Side-chain requirements of a minibinder against ribosomal RNA large subunit methyltransferase H

A β-strand lying beside a charged helix poses a mixed chemical problem: a binder must satisfy backbone hydrogen bonds, cover nonpolar side chains and accommodate charges that would otherwise face water. The site considered here, on ribosomal RNA large subunit methyltransferase H from candidate-phyla bacteria, is such a surface. All structures and binding outcomes below are computed predictions, and none comes from an experiment.

Target sequence: MNINIIQIGKTKASFIRDAEHEYMKRLRPYAKINVITIKDSEKGDIKRIKEEEGRSLSAALNKLPADSIVIALDENGREFTSPQLAGYIGKKIDIGLQNITFIIGGCYGLADFVLTSAELKLSFSKLTFTHELIRPFLYEQLYRCFTLIKGKKYHY

Starting binder, 87 residues: QNYSSIIATENFTVEATPTLENGEPVVTIKAKDADGTIFKTFEVKVKPEDEEIKIKVGNHTVVIEIEYYPDDDGDDDDVFPDIDIED

Modelled complex:
Amino acid sequence: MNINIIQIGKTKASFIRDAEHEYMKRLRPYAKINVITIKDSEKGDIKRIKEEEGRSLSAALNKLPADSIVIALDENGREFTSPQLAGYIGKKIDIGLQNITFIIGGCYGLADFVLTSAELKLSFSKLTFTHELIRPFLYEQLYRCFTLIKGKKYHY
Amino acid sequence: QNYSSIIATENFTVEATPTLENGEPVVTIKAKDADGTIFKTFEVKVKPEDEEIKIKVGNHTVVIEIEYYPDDDGDDDDVFPDIDIED
Repeated sequence: MNINIIQIGKTKASFIRDAEHEYMKRLRPYAKINVITIKDSEKGDIKRIKEEEGRSLSAALNKLPADSIVIALDENGREFTSPQLAGYIGKKIDIGLQNITFIIGGCYGLADFVLTSAELKLSFSKLTFTHELIRPFLYEQLYRCFTLIKGKKYHY
Repeated sequence: QNYSSIIATENFTVEATPTLENGEPVVTIKAKDADGTIFKTFEVKVKPEDEEIKIKVGNHTVVIEIEYYPDDDGDDDDVFPDIDIED
């Protein structure tokens, strides 16, 4: 099972990188993690930046295996409980899917044509997260999903 | 081992993949052109004191930061290469 994460810009804050690596370590028994970083767009018109980032994200998606589902992180997307998200992912695994791809937009969010192309638009909360802070939250939720799928309990 | 870090631009990609060779962590680095053709490959044996690798791709300097996490629970050491482009 491959989990592909396509993101805009590398994570700059060291405490966020440490959190990402902790959960990637925990994910290691369940999946291969591929982190694909797109260089940030230049400052300027927000619409142009979103479109350029969207084109780069789409180009990266086109280089991935065709049997991947695409999930976009979007604050206006669908919210799940942990069992619901684990159930969704578990069904994809059960039908033999080898690739799940998550797309995380830059600071201005994802262009509409990227959102339209995703199979699922996923929201963790109606609250807004920074584009870097959402990254370790995604990894934590993926870890919880895999432990639920394998019948392990998540304790904190 | 179960991790790859990739920096992608319109003109090239650079992928860094940690593996084990005889129980020692090694990072394999592959640069691909826009068509997906590999034009540079090499391996780096990781030392705990090593912090970054720089390579030239065209007019760009690609920086690979290596974060080393010693084993604390009986598993192999963890290595996380993070890639950026130096302007």

Each candidate carries one mutation in the binder and is compared with the template, the best design up to that point. The template changes only when a mutation is said to be kept.

I6M alters a residue in the binder's first strand that pairs through its backbone with target V35 and T37 and rests against I36. Predicted binding is essentially unchanged. Methionine preserves these contacts, while binder S4 adds a hydrogen bond to target N34 without evident benefit.

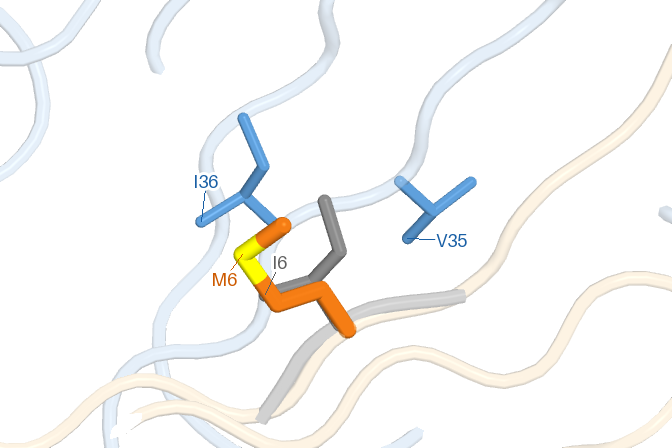
I6M beside target V35 and I36, with the old side chain in gray, the new one in orange and target residues in blue. The close-ups each come from a single predicted structure, whose polar contacts are dashed; the text counts only contacts that most of the models share.

Y3K replaces a first-strand tyrosine that lies against target M24, I33 and V35. The result is a large predicted loss. The complex cannot be placed reliably, so the explanation is tentative, but a flexible, charged side chain probably covers this nonpolar patch poorly.

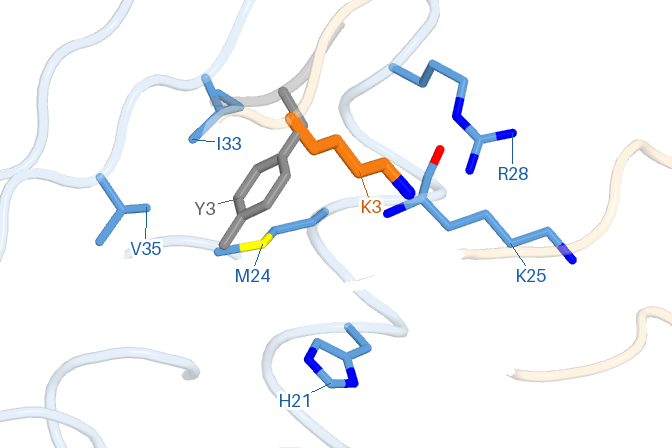
Y3K with target H21, M24, K25, R28, I33 and V35.

In the binder's seventh strand, D84L replaces an aspartate that touches target K10 and forms a salt bridge with K39. A predicted loss follows. Leucine still meets K10 but cannot form the bridge, and the backbone hydrogen bond from binder I85 to target K39 also disappears. A carboxylate seems better suited to these lysines.

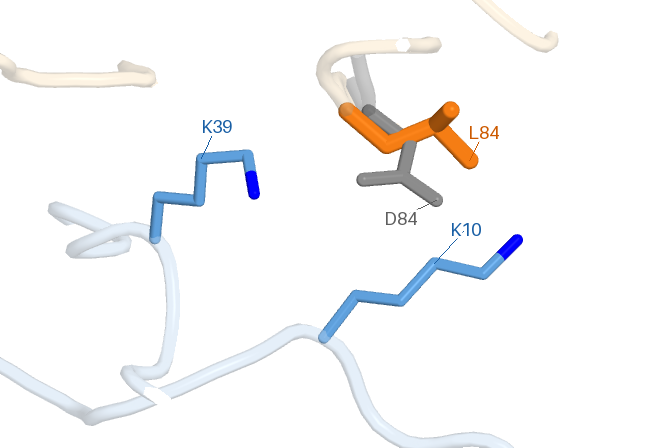
D84L with target K10 and K39.

The neighbouring mutation I83Y changes a residue that only grazes target K10. This candidate shows a large predicted loss. Tyrosine finds no stable partner, and packing is lost between binder I7, E67 and D78 and target T37, H21 and K25, respectively, although other contacts appear. The ring may shift the binder's fold or seating, but the contacts do not establish a cause.

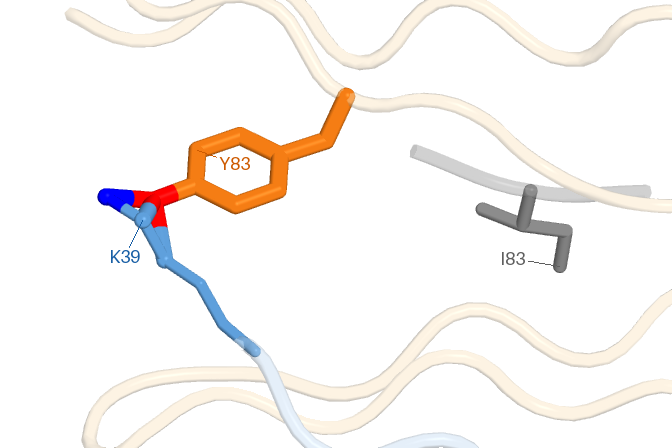
I83Y near target K39, with the old binder superimposed on the new pose.

I6L returns to the isoleucine that lies against target I36 and pairs with V35 and T37. There is no appreciable predicted change. Leucine retains the same contacts, as methionine does, suggesting that the exact shape of this nonpolar side chain matters little.

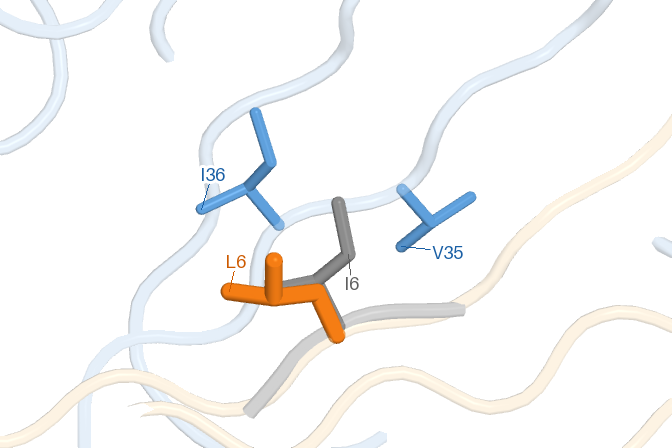
I6L with target V35 and I36.

D72H changes a binder loop residue that forms a salt bridge with target K25. The prediction stays about level. Histidine makes no lasting target contact, so the bridge appears dispensable, perhaps because binder D78 also pairs with that lysine.

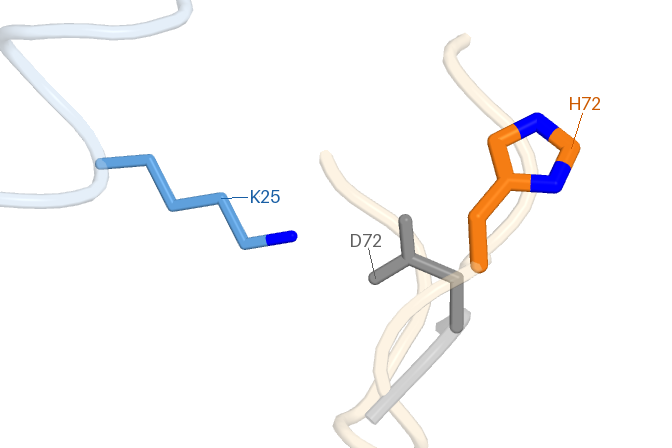
D72H with target K25.

I7L rearranges the branching of a first-strand side chain that rests on target T37. It gives a predicted gain and is kept in the template. Leucine only brushes T37, binder E67 shifts its packing from target H21 to R17, and binder I85 loses its backbone bond to target K39. A small change in seating may be responsible, since the contacts at the mutated position do not explain the gain.

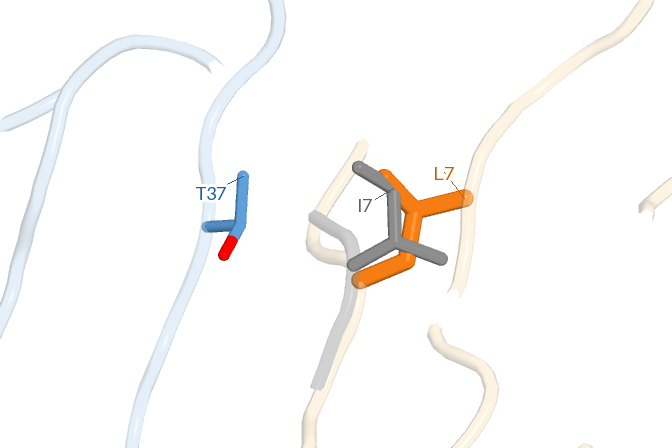
I7L with target T37.

D78H acts on a seventh-strand aspartate that lies against target K25 and forms salt bridges with K25 and R28. Neither gain nor loss is predicted. Histidine packs against both residues and hydrogen-bonds to R28, which may compensate for the missing charge pairs.

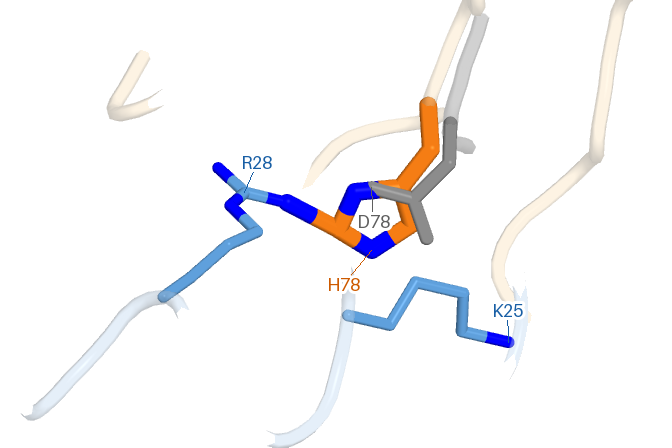
D78H with target K25 and R28.

D78I puts a hydrocarbon side chain in place of the same partner of target K25 and R28. Predicted binding is again about the same. Isoleucine contacts both, presumably along their aliphatic stems, so packing appears able to substitute for salt bridges here.

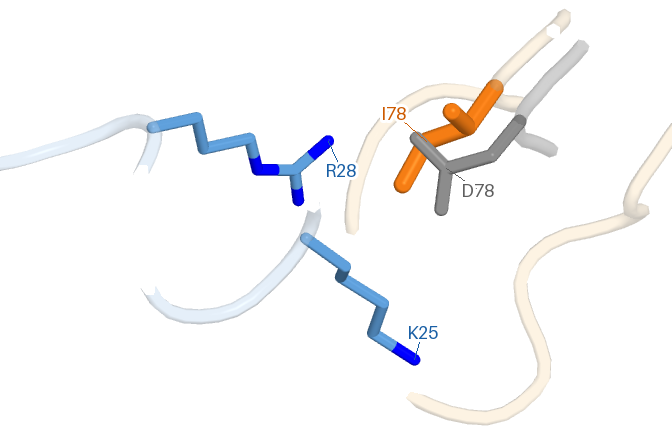
D78I with target K25 and R28.

Y3R exchanges the tyrosine over target M24, I33 and V35 for arginine. The predicted loss is large. Arginine reaches M24 and V35 but not I33, and binder N2 moves its hydrogen bond from the backbone of target R28 to that of M24. Together with Y3K, this suggests that the patch prefers a neutral ring to a long, positively charged chain.

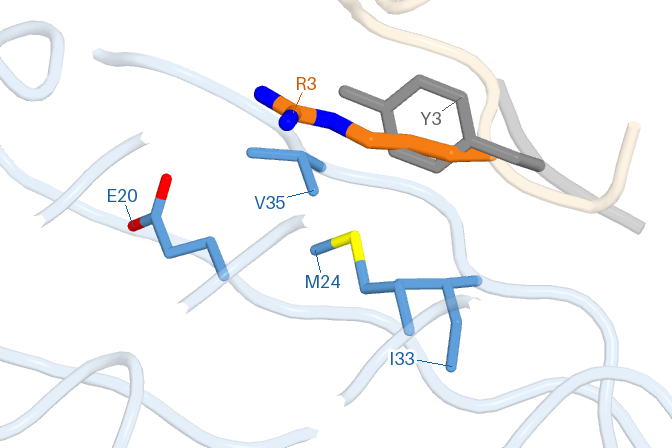
Y3R with target E20, M24, I33 and V35.

F80P replaces a seventh-strand phenylalanine that sits against H21 and M24 of the target helix. A large predicted loss results, and no reliable binding arrangement emerges. Proline removes both the aromatic ring and the backbone NH, so it could disrupt the strand as well as the packing.

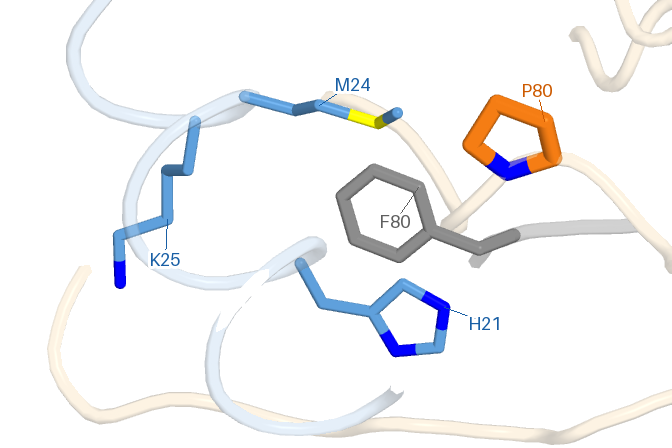
F80P with target H21, M24 and K25.

D78E lengthens by one methylene the acid that bridges target K25 and R28. This brings a predicted gain, and the mutation is kept alongside I7L. Glutamate retains the R28 bridge and K25 packing, gives up the K25 bridge and hydrogen-bonds to target H21, as binder Y69 ceases to do. Binder F80 adds packing against target R17 and E20 and a backbone bond to R17, while binder E67 no longer crowds the like charge of target D18. Since histidine and isoleucine match aspartate here, the benefit probably comes from reach and these adjustments more than from charge alone.

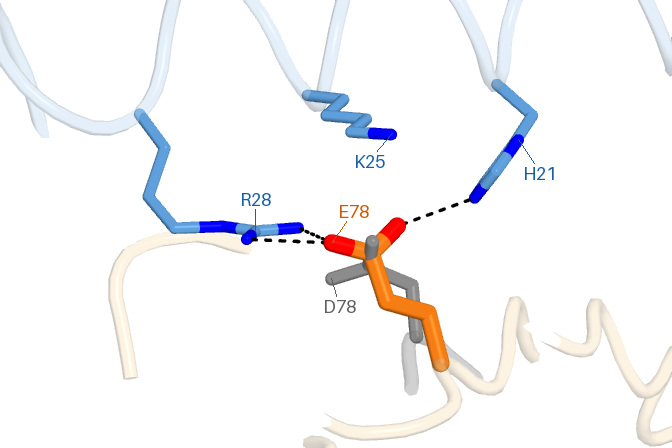
D78E with target H21, K25 and R28.

F80Y adds a hydroxyl to the ring that now contacts target R17, E20, H21 and M24. The candidate is predicted to be roughly equal to the template. Tyrosine keeps most of these contacts, trading M24 packing for a hydrogen bond to E20, and the two effects may cancel.

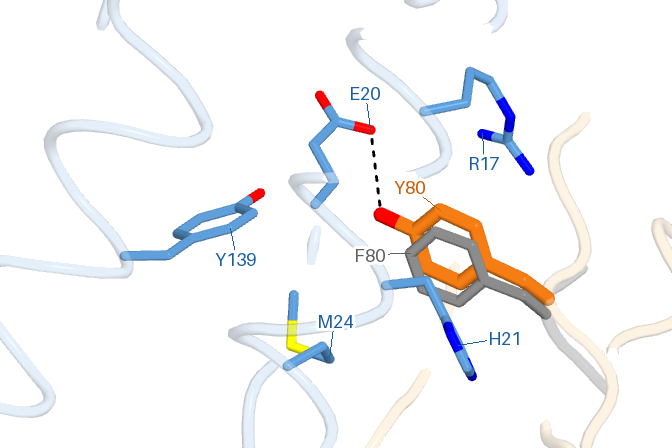
F80Y with target R17, E20, H21, M24 and Y139.

S4G removes the side chain of a first-strand residue whose backbone pairs with target I33 and V35. It incurs a large predicted loss. The pairing survives, but binder E78 loses its bond to target H21, and binder F80 loses its hold on target R17. Glycine is a poor strand former, and its flexibility may loosen the interface at a distance.

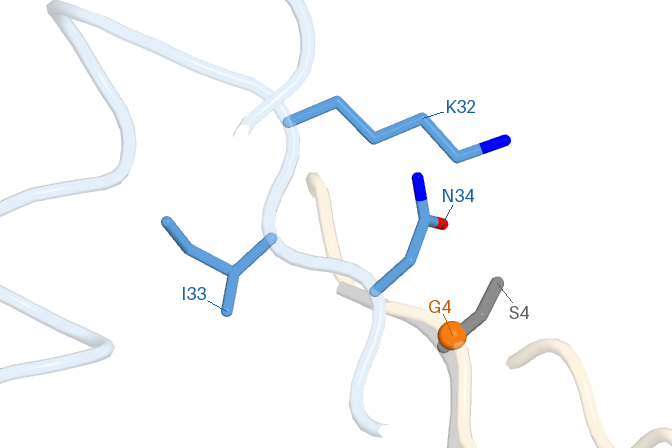
S4G with target K32, I33 and N34.

D82Q changes a seventh-strand aspartate that, in this template, touches target K10 and R17 and forms a salt bridge with R17. A gain is predicted, and the mutation is kept. Glutamine maintains the packing and exchanges the bridge for a hydrogen bond to the backbone of target T11, while binder E65 now packs against target K10. The longer amide may benefit from engaging a backbone group, which is usually less mobile than an arginine side chain.

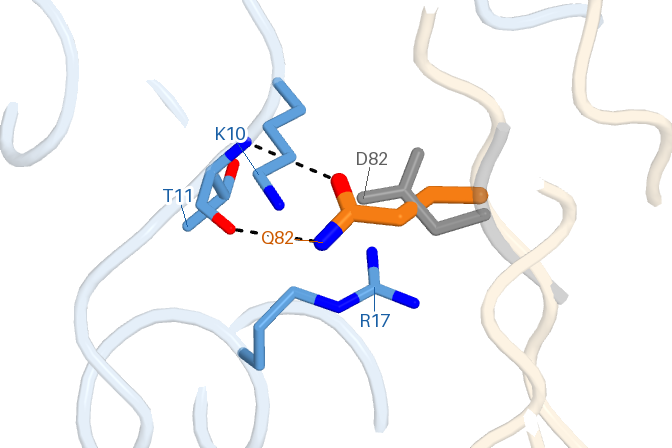
D82Q with target K10, T11 and R17.

P81W places tryptophan at a seventh-strand proline that has only marginal contact with target R17. The outcome is a large predicted loss. Hydrogen bonds to R17 form from the new residue's backbone and from binder Y3, but binder Y69 leaves target D18 and binder E65 loses its packing on target K10. Proline may be holding a local shape that matters more than the added bonds.

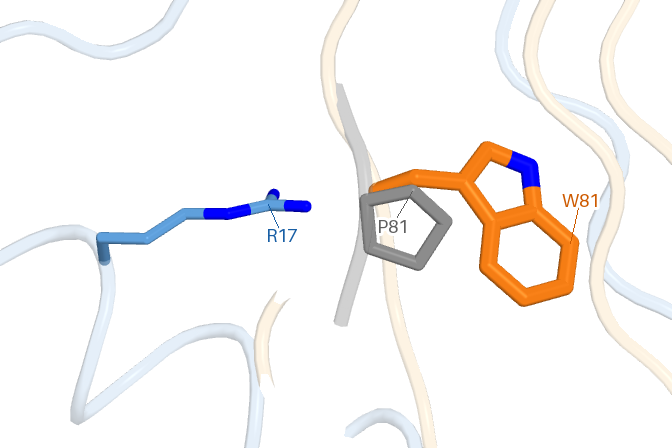
P81W with target R17.

F80L substitutes an aliphatic side chain for the ring spanning target R17, E20, H21 and M24. This produces a predicted loss. Leucine retains the R17 and H21 contacts but misses E20 and M24. Tyrosine also gives up M24, without penalty, so the likely requirement is a broad aromatic face against the helix.

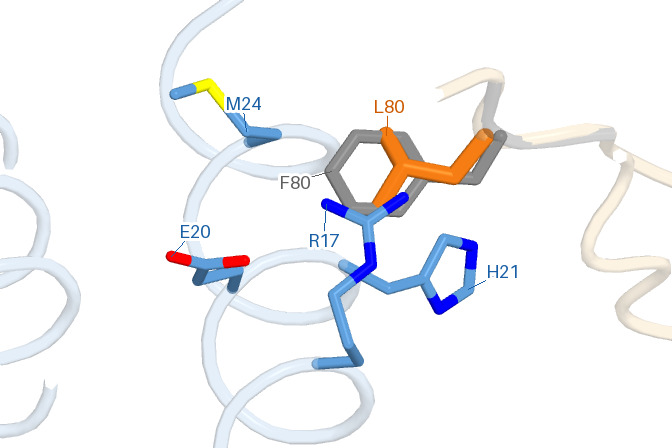
F80L with target R17, E20, H21 and M24.

The best design overall is I7L/D78E/D82Q, which shows a large predicted gain over the starting binder and a confidently modelled interface.

Final sequence: QNYSSILATENFTVEATPTLENGEPVVTIKAKDADGTIFKTFEVKVKPEDEEIKIKVGNHTVVIEIEYYPDDDGDDDEVFPQIDIED

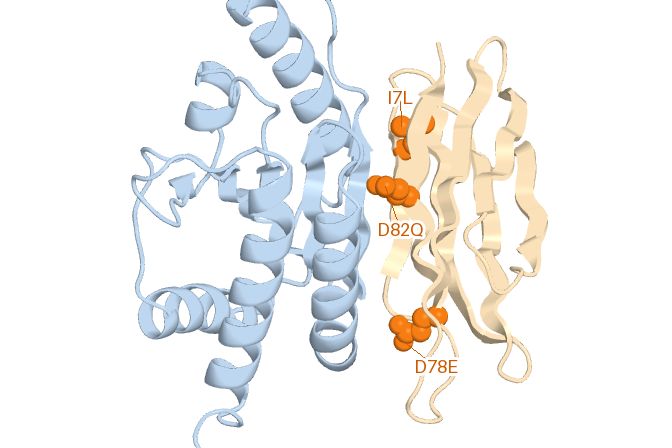
The final complex, with the target in pale blue, the binder in pale orange and the side chains of I7L/D78E/D82Q as orange spheres.

The predictions favor a binder that pairs its backbone, through N2, S4, I6 and A8, with target I33, V35 and T37, and supports that pairing with two aromatic side chains. Binder Y3 covers target M24 and V35, and phenylalanine or tyrosine at binder position 80 lies across the helix. Binder position 6 accepts several nonpolar residues, whereas position 7 prefers leucine to isoleucine.

Around this core, the favored polar residues are those that reach particular partners: binder E78 for target H21 and R28, binder Q82 for the target T11 backbone, and binder D84 for target K10 and K39. Binder E65 and E67 also form salt bridges, with target K10 and R17, though their importance is untested. In the binder, the predictions disfavor lysine or arginine at position 3, glycine at 4, proline or leucine at 80, and leucine at 84. They also disfavor tryptophan at 81 and tyrosine at 83, even though the original residues there make little contact with the target.